Side-chain substitutions in a minibinder against an ASCH domain-containing protein

The target, an ASCH domain-containing protein: MTPKEMWQAYKKINPKIGDDIDAWAFGDLADELADLVLRGEKTATASAYELYKLENEPLPQAGSFDVILDSQDRAVCIVEITKVSELPFNEVSAEHAFKEGEGDKSLAYWQQVHQAFFTECLAEAGLEFSQETGVVLEEFRKVYPLDQA

The starting minibinder, 94 residues long: ALRFASPEAVLQYVQRELRERVRRRAEMAALDAGSSVRVKYGRVSPAEVRVGTRRHIEALLVASGMSPADAAAKAFRLMARIMEDAERRAFLTR

The predicted pose of the binder on its target:
Amino acid sequence: MTPKEMWQAYKKINPKIGDDIDAWAFGDLADELADLVLRGEKTATASAYELYKLENEPLPQAGSFDVILDSQDRAVCIVEITKVSELPFNEVSAEHAFKEGEGDKSLAYWQQVHQAFFTECLAEAGLEFSQETGVVLEEFRKVYPLDQA
Amino acid sequence: ALRFASPEAVLQYVQRELRERVRRRAEMAALDAGSSVRVKYGRVSPAEVRVGTRRHIEALLVASGMSPADAAAKAFRLMARIMEDAERRAFLTR
């Protein structure tokens, strides 16, 4: 299913969504993380703030809708962004780590994998990771396909 | 799980995956001609794409029997070869 096909299917349910589609895959483990979102186990994500700034990319906005892609650019699901915040890496909560749904869902696991990934990504951009590194947190819910009863 | 006979086979597989993504996006763009619906791909930065690609290579090497330490070192070298090719492909550098 293409992003357009899925978007049009969801538009029949929610006619208020527009014609501009944001489609993206997770930067690491794209198939695994998309499956967690599809299954309702992942309801949040985190990005490095400096990479938004470097790319002059607008931050995500609550109330917007995104198509989540797999590693082959196939549409997996549509999510609604419900909350966006920005804070230092070391202030991310155990509640957020649980919502990310990764590994054992603990804060320690979340910190280990995200520190490693952000360190590498920032280094590729000539930047340094620190515990005060700005992160953009998003909460979201899957809105399409509809939940199975 | 995919298993490869050599690191060169992993490199060729990943290069083919990247070429297929470019082709698939071009195909979808051609099908969208005249449509009011517009798709913006990739909120994810080029740095994140590069790191994710290198980690994908590493995972394929481990799945093919290489130790984690050797796979990490080899993935870095194979990613450098992909980056040489990607100067012609733009996908990893935009």

The site was largely acidic, and the binder met it in three places. Binder helix 1 lay against the target loop bearing Q72 and D73. A binder strand paired with the backbone of target D19, I21 and A23, and the following loop reached target W24 and Y52. Binder helix 2 covered target L51, F117 and C121, a nonpolar patch bordered by D28, E120 and E124.

All structures and binding outcomes here were computed predictions, and none was measured in an experiment. Each step was made on the running best, initially the starting design, and compared with it.

Step 1. R50->K ranked about the same and was not kept. In binder helix 2, arginine had formed a salt bridge with target E124. Lysine preserved the bridge and rested against the glutamate, so either cation appeared to serve.

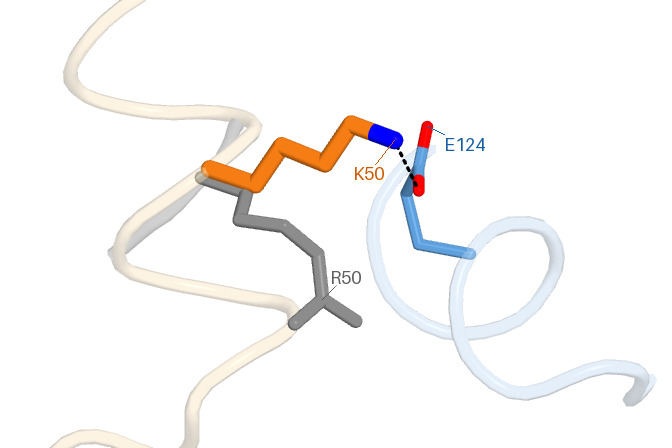
Binder R50->K beside target E124, with the old side chain gray, the new one orange and the target blue. The close-ups each come from a single predicted structure, whose polar contacts are dashed; the description keeps to bonds found in a majority of the models.

Step 2. V51->S ranked far worse and was dropped. The valine, in binder helix 2, had nestled among target F117, E120, C121 and E124. With serine, the binder could not be placed reliably on the target. A small polar group was probably a poor replacement for branched hydrocarbon on this patch.

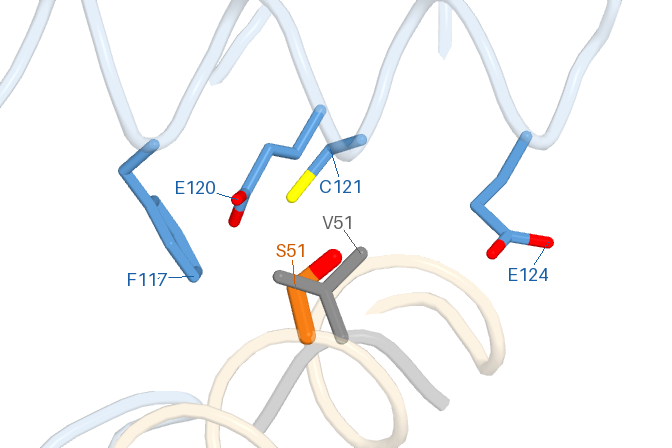
Binder V51->S with target F117, E120, C121 and E124.

Step 3. D32->N with R88->L ranked better and became the running best. Binder position 32, in helix 1, only grazed target K4 before and after, while position 88, in helix 4, had no lasting target contact. Nearby contacts rearranged: binder S36 gained a hydrogen bond to target D20, and binder V37 lost some packing. These shifts did not clearly explain the gain.

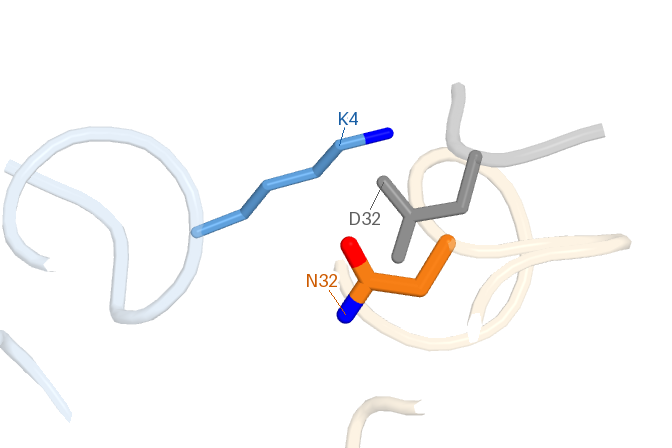
Binder D32->N near target K4.

Step 4. A59->R also ranked better and was carried forward. Alanine at this position in binder helix 2 had made no persistent contact. Arginine reached target D28 to form a salt bridge and lay against target L29. Its length and charge probably extended the interface along the acidic border.

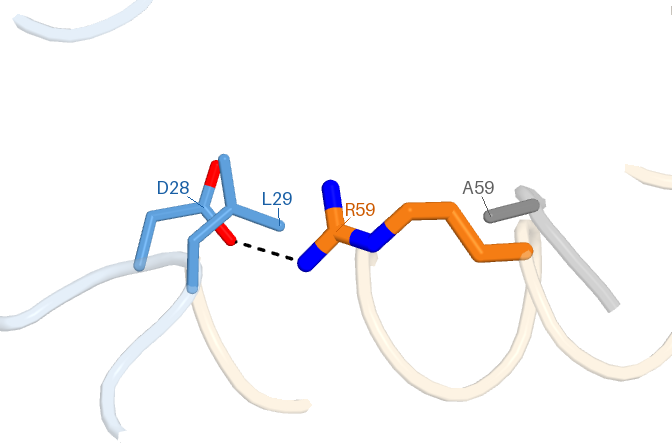
Binder A59->R with target D28 and L29.

Step 5. S36->G left the ranking essentially unchanged and was set aside. Both residues merely brushed target D19 from a binder loop, suggesting that the side chain contributed little.

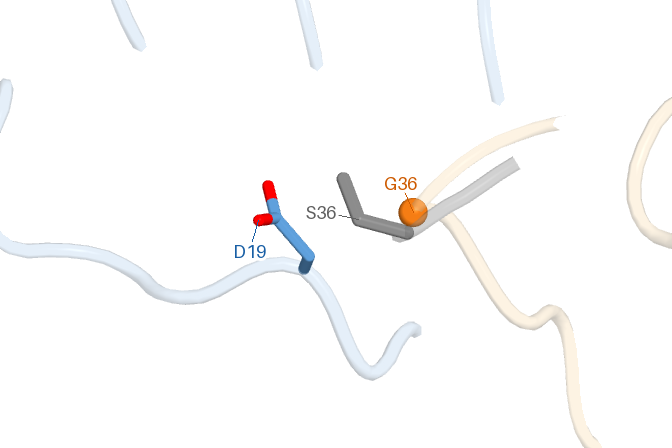
Binder S36->G near target D19.

Step 6. R50->D ranked worse and was discarded. The salt bridge from binder helix 2 to target E124 gave way to closely spaced negative charges. Since lysine had been tolerated here, the likely cause was the exchange of attraction for repulsion.

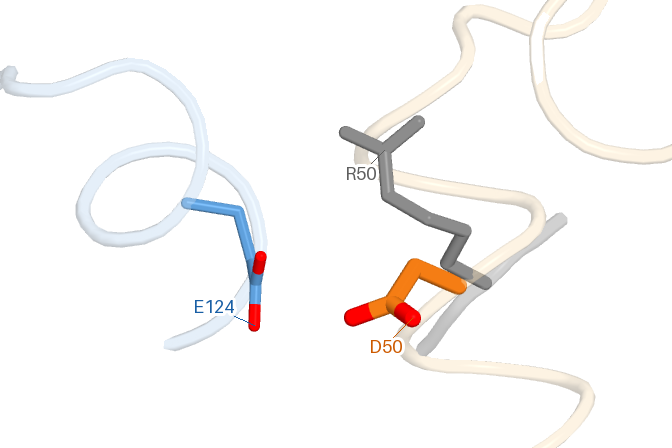
Binder R50->D beside target E124.

Step 7. E17->L with R24->G ranked about level with the running best, which stood. In binder helix 1, E17 had touched target Q72, while R24 had hydrogen-bonded to the Q72 backbone and lain close to the like charge of target R74. Neither replacement held a contact. The lost interactions may have been minor, or offset by relief of repulsion.

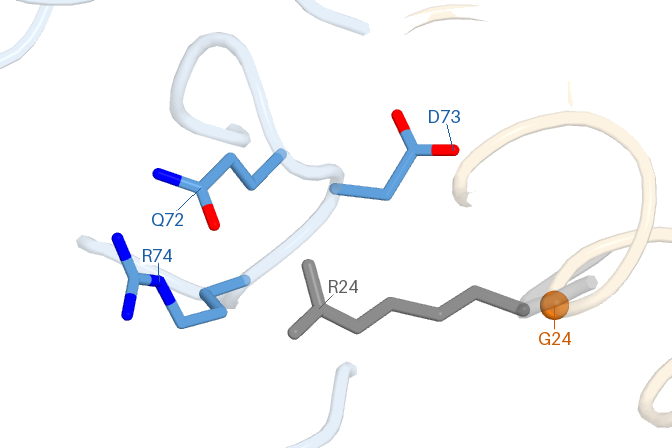
Binder R24->G with target Q72, D73 and R74.

Step 8. L31->D made no clear difference and was not retained. The leucine in binder helix 1 had not engaged the target, and aspartate only skimmed target K4. Opposite charges in such glancing contact apparently offered little.

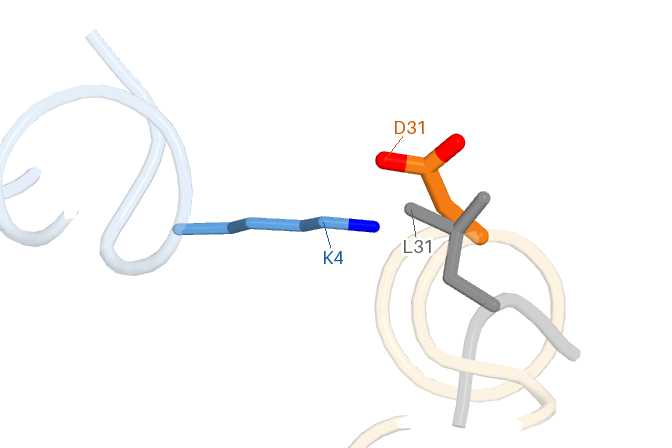
Binder L31->D near target K4.

Step 9. R25->F with E48->R ranked about the same, and neither was kept. In binder helix 1, phenylalanine gave up the salt bridge to target D73, but binder R24 formed one instead. In helix 2, position 48 left target L51 and F117, stayed on C121 and reached G27. Compensation by the neighbouring R24 may have helped to hold the ranking.

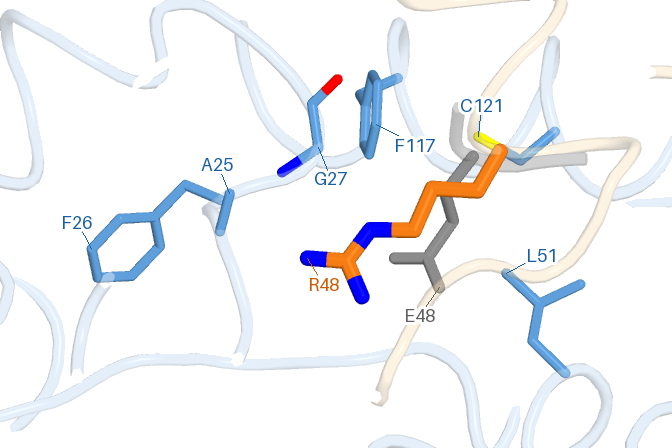
Binder E48->R with target residues including G27, L51, F117 and C121.

Step 10. N32->D ranked on a par with the running best, so asparagine stayed. By now binder N32 had no regular target contact, whereas the restored aspartate formed a salt bridge with target K4, without evident benefit. This reversal suggested that the gain in step 3 owed more to R88->L, for reasons the contacts did not reveal.

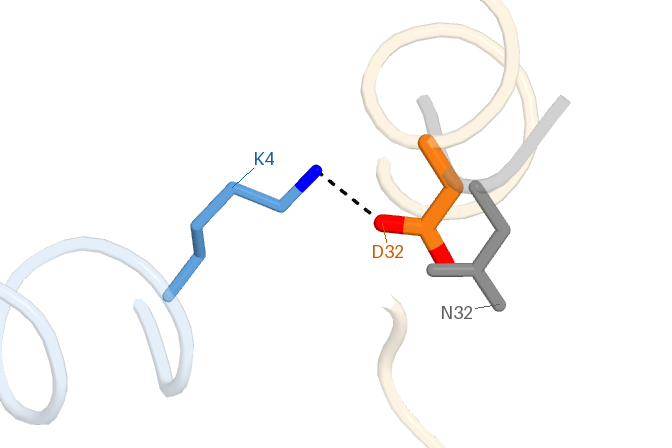
Binder N32->D beside target K4.

Step 11. E17->Q scarcely moved the ranking and was not adopted. Both side chains leaned on target Q72 from binder helix 1, so the charge seemed unimportant there.

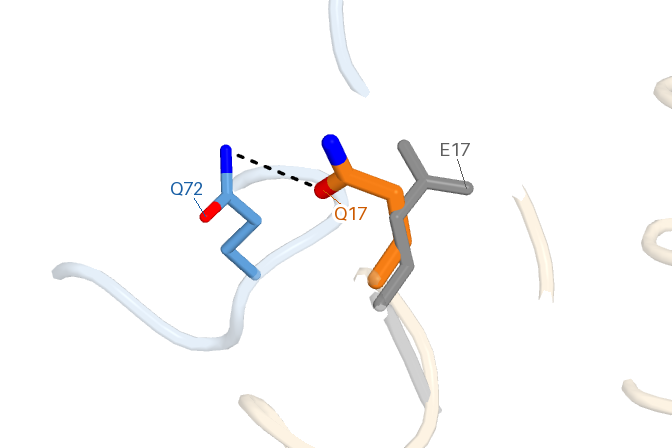
Binder E17->Q beside target Q72.

Step 12. R43->Q with E48->Q ranked worse and was rejected. From the binder loop after the strand, R43 had lain against target W24 and P60, hydrogen-bonded to Y52 and formed salt bridges with D66 and E138. The shorter, neutral glutamine kept only the hydrogen bond. Binder Q48 retained the glutamate's contacts with target L51, F117 and C121. Loss of the arginine was thus the likelier cause, although neither substitution was tested alone.

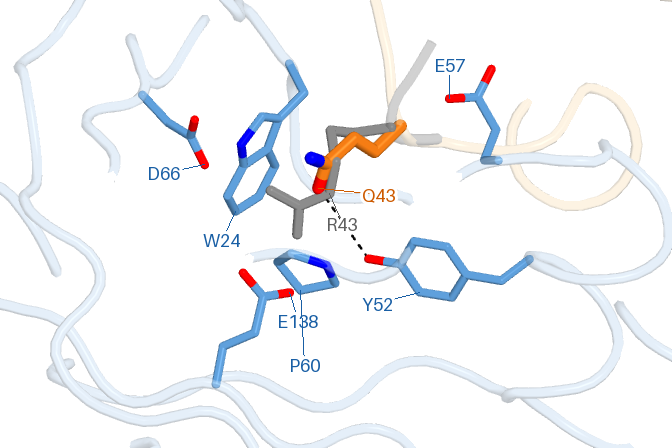
Binder R43->Q with target W24, Y52, E57, P60, D66 and E138.

Step 13. With R24->L and V44->I the design ranked worse, and the running best stood. Binder L24 lost the hydrogen bond to the backbone of target Q72. In the binder loop, V44 had rested on target W24, whereas isoleucine met target S47, L51, Y52, E55 and E57, and the binder shifted on the site. Because position 24 had tolerated glycine in step 7, extra bulk at 44 was a plausible cause, but the pair was never separated.

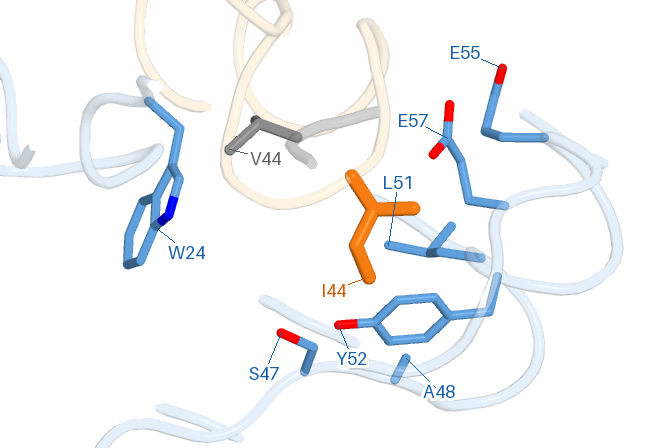
Binder V44->I with target residues including W24, L51, Y52 and E55.

Step 14. V37->N with A47->H ranked much the same and was not carried forward. In the loop before the binder strand, valine had contacted target K4, D19 and I21, while asparagine left I21 and hydrogen-bonded with K4 and D19. In binder helix 2, alanine had hardly reached the target, while histidine hydrogen-bonded to target E124 and touched A125. The new bonds may only have repaid the cost of taking polar groups out of water.

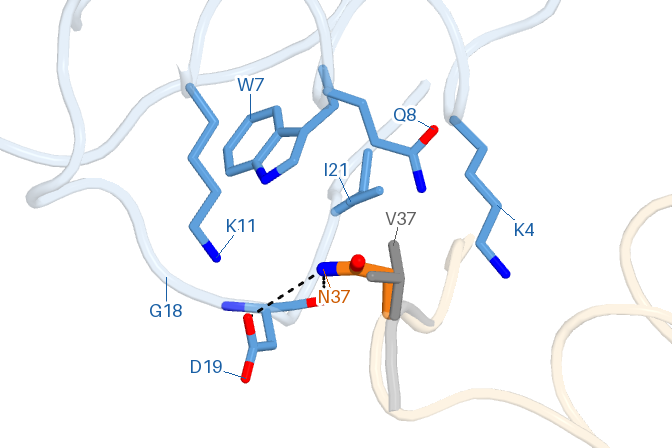
Binder V37->N with target residues including K4, D19 and I21.

Step 15. R55->I ranked worse and was not kept. The arginine in binder helix 2 had lain across target F117 while forming salt bridges with D28 and E120. Isoleucine preserved only the F117 contact, which suggested that this position needed charge as well as nonpolar surface.

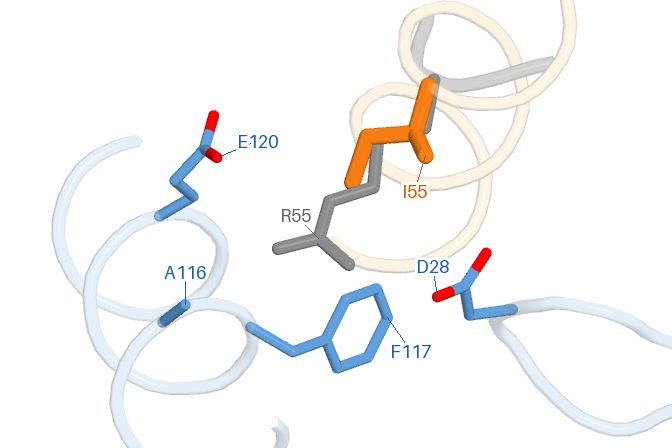
Binder R55->I with target D28, A116, F117 and E120.

The best design overall was that of step 4, carrying D32->N, A59->R and R88->L. It ranked far better than the start, and its interface was predicted with confidence.

Its sequence: ALRFASPEAVLQYVQRELRERVRRRAEMAALNAGSSVRVKYGRVSPAEVRVGTRRHIERLLVASGMSPADAAAKAFRLMARIMEDAELRAFLTR

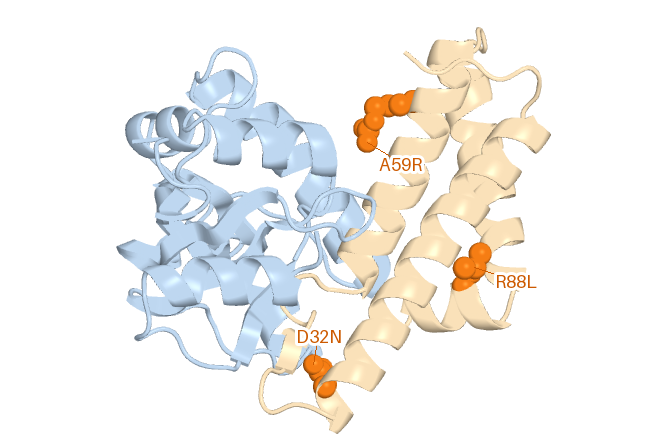
The final complex, with the target pale blue, the binder pale orange and the side chains that differ from the start as orange spheres.

Against this target, the predictions favored a nonpolar contact surrounded by positive charge. On binder helix 2, that meant valine at 51 against target F117 and C121, arginine or lysine at 50 for target E124, arginine at 55 for target D28 and E120, and arginine at 59 for target D28. The best design also retained backbone pairing through binder R38 and K40. Paired substitutions gave less certain support for binder arginine at 43, facing target D66 and E138, for compact valine at 44, and for leucine at 88, outside the interface.

The predictions disfavored a small polar residue at binder position 51, an acid at 50, loss of charge at 55 and probably 43, and possibly added bulk at 44. Helix 1 and the loop before the strand tolerated most substitutions tried, and extra polar contacts there brought no clear gain in predicted binding.